Mutating a minibinder against the thioesterase YciA

The target is the acyl-CoA thioester hydrolase YciA from Alphaproteobacteria.

Target sequence: MTDAPVTGHEVVHPGQGCSPQGELCVRTIAMPADTNQNGDIFGGWLLSQMDLAGSVFAYKTTLARNVTVAIEAMTFRKPVFVGDLVSVYGTQVRVGRTSITVRVEAWVQRRNETDIILVTDGNFTYVAIDDSGKPQPISVQSTTSV

Starting binder: MKLIVEVDFTNIELGKAFLDFVDYIKEEYGPEEALELIQKLAEEFKEEAEKEGNKFKVKIYFE

Here is the predicted structure of the unmutated complex.
Amino acid sequence: MTDAPVTGHEVVHPGQGCSPQGELCVRTIAMPADTNQNGDIFGGWLLSQMDLAGSVFAYKTTLARNVTVAIEAMTFRKPVFVGDLVSVYGTQVRVGRTSITVRVEAWVQRRNETDIILVTDGNFTYVAIDDSGKPQPISVQSTTSV
Amino acid sequence: MKLIVEVDFTNIELGKAFLDFVDYIKEEYGPEEALELIQKLAEEFKEEAEKEGNKFKVKIYFE
């Protein structure tokens, strides 16, 4: 079994095409309160939005409370500005016994523009936890069949 | 010429702090000086993360 079709269909890797890959999890507008002195949106704010999106994806997929344990290859490609429409997408990358890794893509549409651009992406790993905060095994719901 | 920052980390609050400092450095300095300052900052954050058993790794390059 492979992650790619055996039949030779072209595989679109997350973050490599001209359009978002995965499931939309968060959509918001970047606000002035989230900016530095020059009007650029803080990278920490964007990280928080991406983490929220990944956590939402993880919850929808596993139906369990989760905590973020690792972020890998988080790549800041382009700035986010006040007024940008920020859309954050999630795709399942891998599943462990208690964990799920989600590829998270942040795309923006600039004010008065029609195109969307990829600004930041990364792999976010979440661990399912029980009511006492301890890791628990997960059962992954297929998002493509439901 | 754009300065690209790629980060791996397991301590979310440390990652947020690093990224916010990166933003300030990019705003205050030219790209070559910013690269050097961010690299130095990255080494300091790596040392702090390792004290707590956390991963922190940064790749910085021009594109």

All structures and binding effects here are model predictions, and experiments might show something different.

The first candidate modifies the binder through L19S/E27D, and its predicted affinity holds about steady. On the binder's first helix, Ser19 still touches target Gly43 and Phe76 but loses leucine's contact with Leu47. Asp27 stays against target Asn38 without glutamate's hydrogen bond, and remains near the like-charged Asp40. These losses seem to cost little, and the starting design stays the running best.

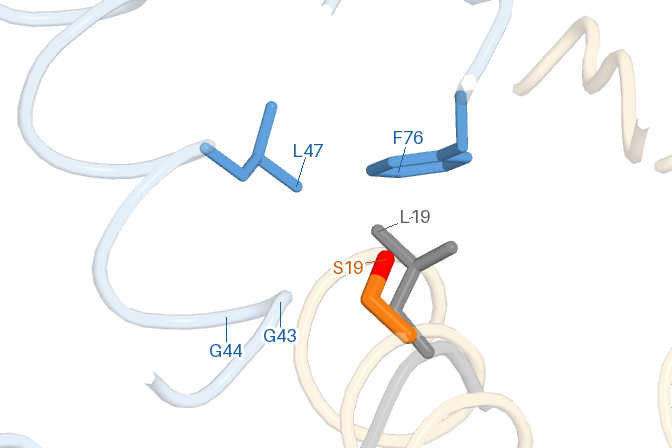
L19S near target Gly43, Leu47 and Phe76, with the old side chain gray, the new one orange and target residues blue. In every panel, a dashed line is a polar contact in that particular model; the text follows the consensus of the predictions, so the two can differ.

If Q39E is applied, binding is expected to stay roughly flat. This position on the binder's second helix has no lasting target contact as either residue, so the added charge probably has little to act on. It is not kept.

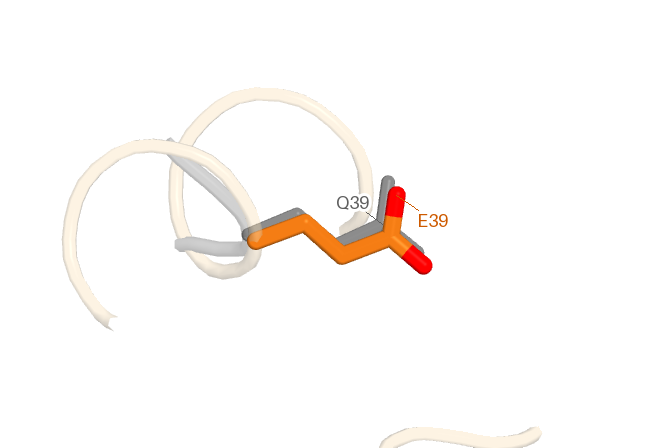
Q39E, with no target residue close enough to be drawn.

The E6P/F9W variant is predicted to be less able to bind, and cannot be placed reliably on the target. Both sites lie on the binder's first strand, which pairs with a target strand. Glu6 rests on target Ala73, while Phe9 sits against Leu47, Ile71 and Met74 and shares a backbone hydrogen bond with Ile71. Proline could distort the strand, or tryptophan could be too bulky.

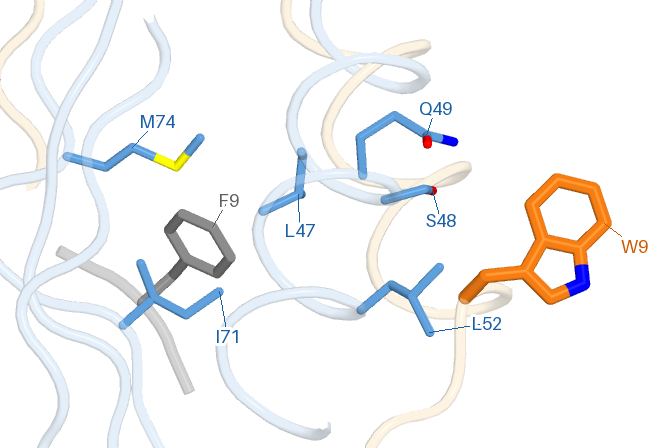
F9W laid onto the earlier pose, near target Leu47, Ile71 and Met74.

With F9Y alone, predicted affinity is lower than that of the running best, and no dependable pose emerges. Tyrosine adds only a hydroxyl, but burying that polar group among target Leu47, Ile71 and Met74 is plausibly costly.

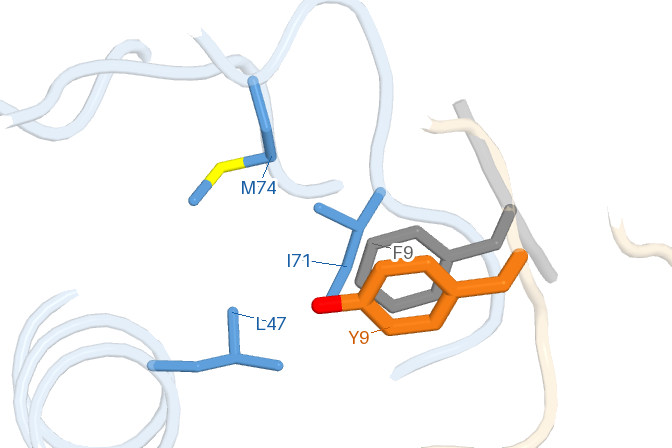
F9Y beside target Leu47, Ile71 and Met74.

Next comes K2Q/I4L, and modelled binding is about level with the running best. Gln2 removes a positive charge near target Lys78 and hydrogen-bonds to the backbone of Arg77. Further along the binder's strand, Ile4 only grazes target Thr75, Phe76 and Arg77, and Leu4 grazes the last two. The new bond brings no net gain, and neither mutation is kept.

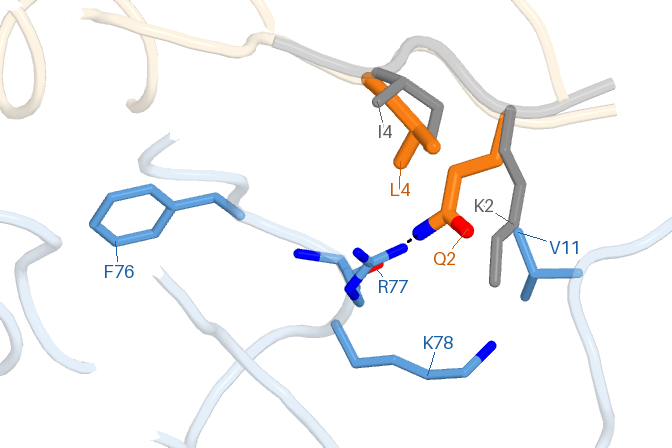
K2Q/I4L near target Phe76, Arg77 and Lys78, with the old binder laid onto the new pose.

I12N/D20N in the binder's first helix weakens predicted binding and leaves the pose uncertain. Ile12 lies against target Thr68 and Ile71, where polar asparagine may be a poor substitute. Asp20 touches target Phe42 and hydrogen-bonds to the backbone of Gly44. Either mutation could be responsible.

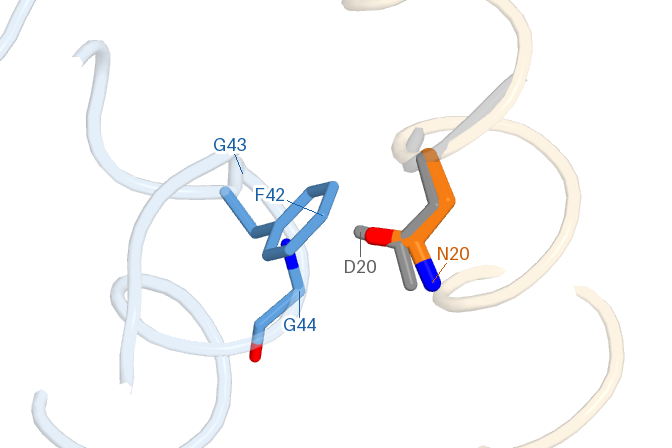
D20N laid onto the earlier pose, near target Phe42, Gly43 and Gly44.

When the binder is modified through T10Y, its computed affinity hardly moves. Threonine and tyrosine both lean on target Ala70 from the loop after the binder's first strand. The larger ring finds no additional partner, and Thr10 stays.

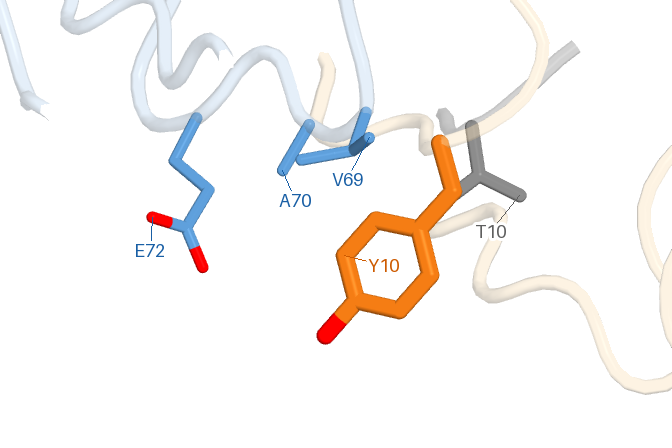
T10Y near target Val69, Ala70 and Glu72.

If F9A is applied, binding is expected to go down, and the binder's placement becomes unreliable. Alanine removes the ring that meets target Leu47, Ile71 and Met74. Together with the tyrosine result, this suggests the site needs both bulk and a nonpolar surface.

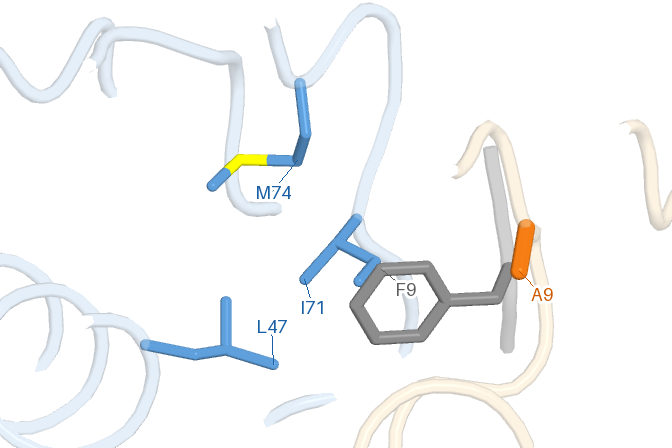
F9A beside target Leu47, Ile71 and Met74.

The F9Y/K55L variant is also predicted to bind less well, with no trustworthy pose. Leucine cannot form the salt bridge that Lys55, on a binder loop, makes with target Glu72. Since F9Y is unfavorable by itself, this candidate cannot tell us what that bridge is worth.

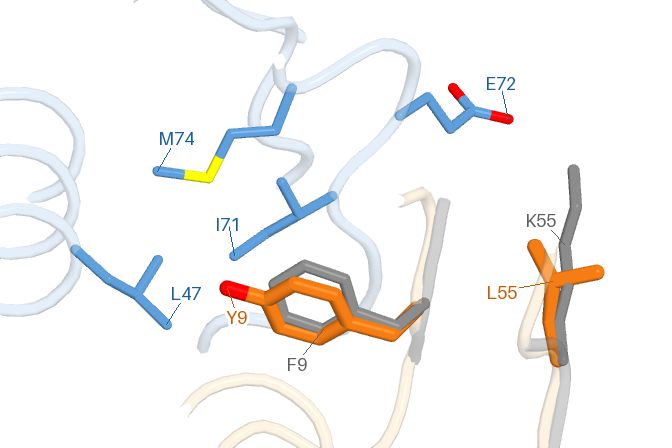
F9Y/K55L laid onto the earlier pose, near target Leu47, Ile71, Glu72 and Met74.

For E6M/D8S, predicted affinity is far higher than that of the running best. Met6 keeps glutamate's contact with target Ala73 and also reaches Thr75. Ser8, like aspartate, touches target Glu72 and hydrogen-bonds to the backbone of Ala73. Wider nonpolar packing and less negative charge beside Glu72 could both help, though their shares are unknown.

The gain comes even as binder Phe9 loses contact with target Met74, and binder Asp20 with target Phe42 and Gly44. This candidate becomes the running best.

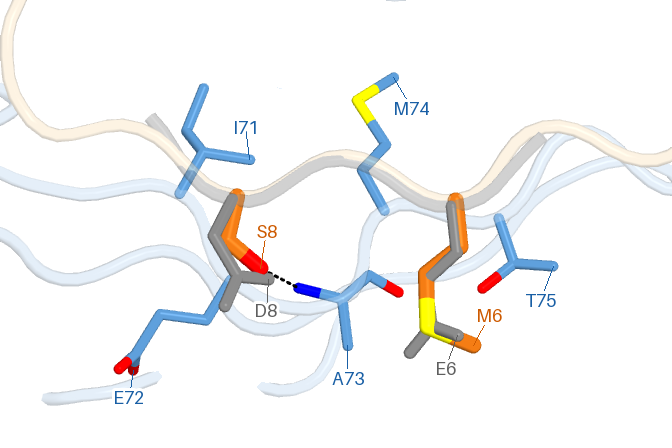
E6M/D8S near target Glu72, Ala73 and Thr75.

With E27I/K59R, modelled binding holds about steady. Ile27 gives up glutamate's packing and hydrogen bond with target Asn38 and touches Asn36 instead. Position 59, on the binder's second strand, has no stable target contact before or after. Neither mutation is carried forward.

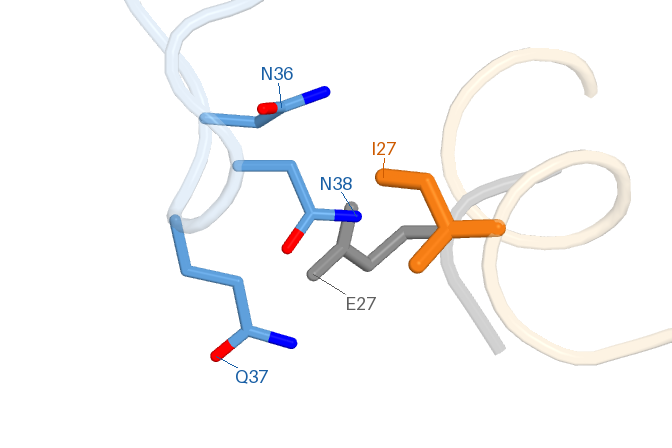
E27I near target Asn36, Gln37 and Asn38.

I4L on its own sharply weakens predicted binding, and the pose is no longer dependable. In the running best, binder Ile4 rests on target Arg77, which it only brushed in the starting design. That closer fit may be why a swap tolerated earlier alongside K2Q is costly here.

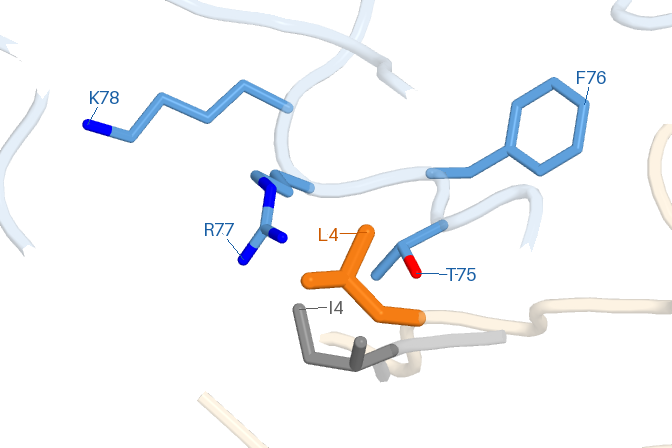
I4L laid onto the earlier pose, near target Thr75, Phe76 and Arg77.

Modifying the binder through M6L/E27H makes its predicted affinity fall steeply, with no reliable placement. Branched leucine may not lie across target Ala73 and Thr75 as flexible methionine does. Histidine, meanwhile, puts a ring where glutamate hydrogen-bonds to target Asn38. The two effects cannot be separated.

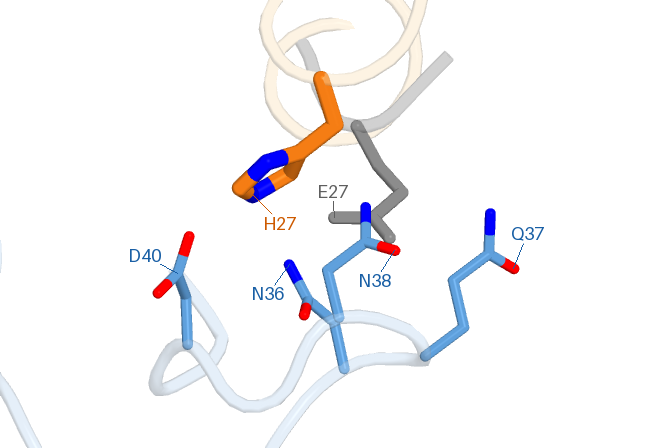
E27H near target Asn36, Asn38 and Asp40.

If I12L/K26M is applied, binding is expected to go up. Leu12 keeps isoleucine's contact with target Ile71 but drops the one with Thr68, and position 26 has no steady target contact as lysine or methionine. Both residues generally favor a helix, which might help, but the contacts do not explain the gain. Both mutations join the running best.

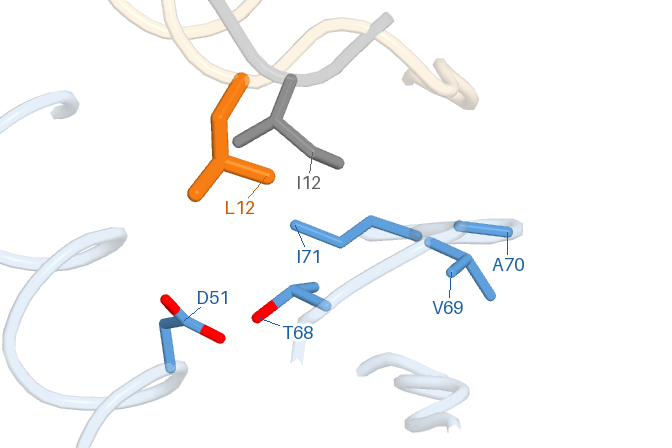
I12L near target Thr68, Ala70 and Ile71.

The E27L variant is predicted to be better able to bind. In the running best, binder Glu27 now touches target Asn36 and no longer hydrogen-bonds to Asn38, whereas Leu27 settles against Asn38. Leucine may fit this spot well while shedding a charge that has no partner. Being nonpolar is probably not enough, since isoleucine brought no gain alongside K59R. E27L is kept.

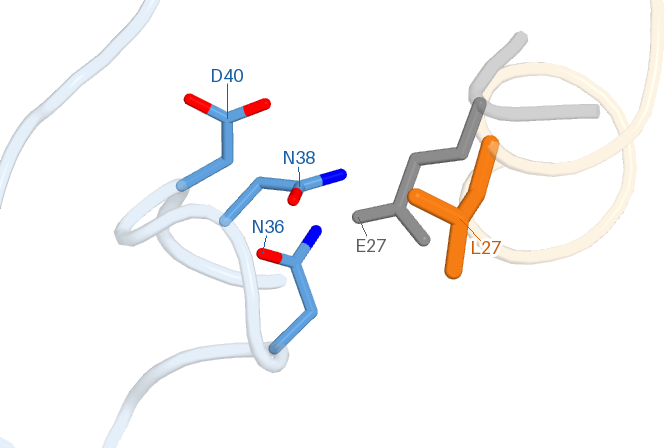
E27L near target Asn36, Asn38 and Asp40.

For F9K/L12I, computed affinity is far lower than that of the running best, and no convincing pose is found. Binder Leu12 now lies against target Leu47, while Phe9 covers Leu47 and Ile71. A charge on this greasy patch is the likelier problem, given the other results at position 9, but the return to isoleucine may contribute.

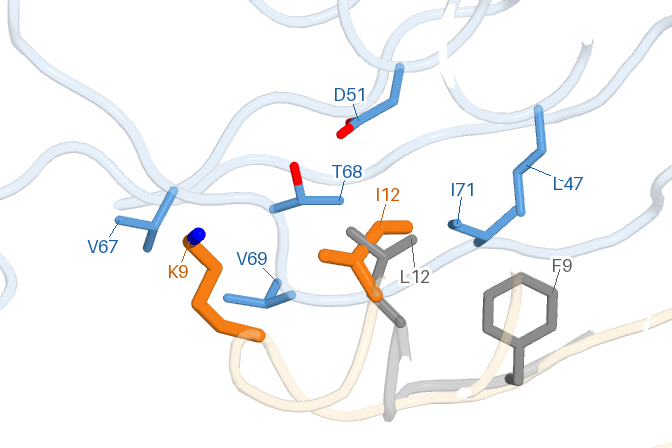
F9K/L12I near target Leu47, Asp51 and Ile71.

I4L is tried on the updated running best, and modelled binding deteriorates sharply. Leu4 keeps isoleucine's contact with target Arg77 and adds one with Thr75, so the contacts do not account for the drop. Isoleucine's preference for strands may matter more in these later designs than in the starting one.

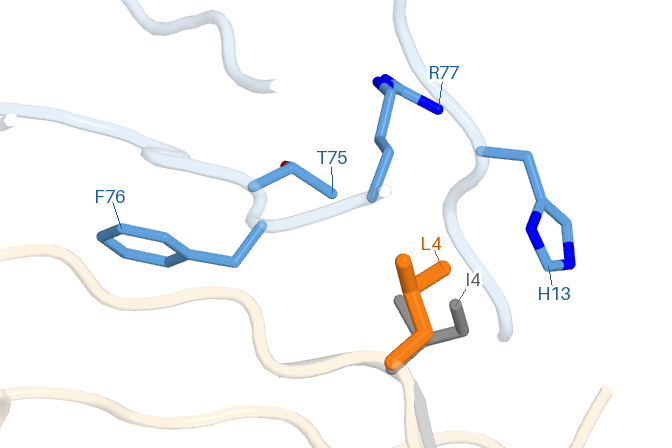
I4L near target Thr75, Phe76 and Arg77, with the old binder laid onto the new pose.

V7I in the binder's first strand weakens predicted binding. Both residues make backbone hydrogen bonds with target Ala73 and Met74, so the listed pairing offers no explanation. The extra carbon may crowd its surroundings, and Val7 stays.

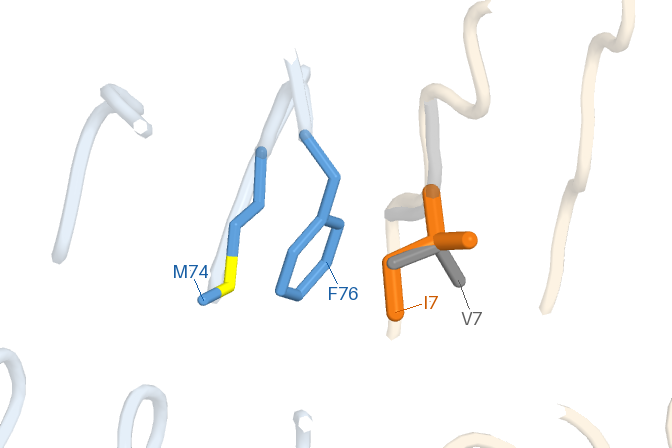
V7I near target Met74 and Phe76.

The best design overall carries E6M/D8S/I12L/K26M/E27L. It is predicted to bind far better than the starting design, with a confidently modelled interface.

Final binder: MKLIVMVSFTNLELGKAFLDFVDYIMLEYGPEEALELIQKLAEEFKEEAEKEGNKFKVKIYFE

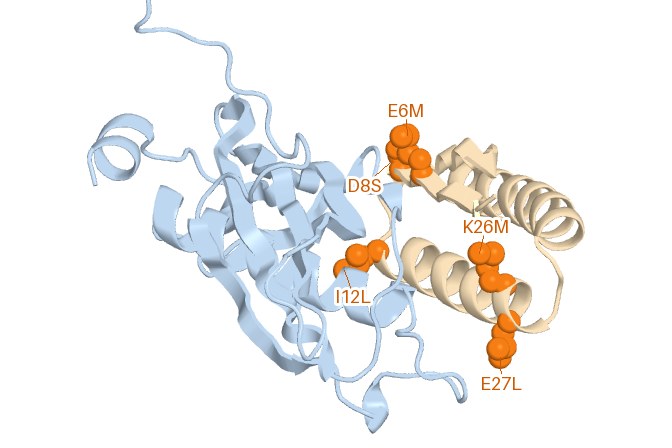
The final complex, with the target pale blue, the binder pale orange and the side chains that differ from the start as orange spheres.

For this target, the predictions favor a binder that pairs with its strand, using the backbones of binder Val5, Val7 and Phe9 against target Phe76, Met74, Ala73 and Ile71. Position 9 prefers phenylalanine on target Leu47 and Ile71. The same binder strand does best with isoleucine at 4 against target Arg77, valine at 7, and the combination of methionine at 6, over target Ala73 and Thr75, with a small, neutral serine at 8 beside Glu72.

On the binder's helix, the favored design has leucine at 12 against target Leu47, introduced together with Met26, and leucine at 27 against target Asn38. Binder Lys16, Leu19, Asp23 and Tyr24 cover the target's Phe42 to Leu47 region, and binder Lys55 pairs with target Glu72, though none of these is tested alone. Binder positions 10 and 39 accept the swaps tried, without benefit.

The predictions argue against shrinking Phe9 or making it polar, enlarging Val7, or putting leucine at 4 once isoleucine sits against target Arg77. E6P/F9W, I12N/D20N, M6L/E27H and F9K/L12I are disfavored as pairs, without either member being isolated.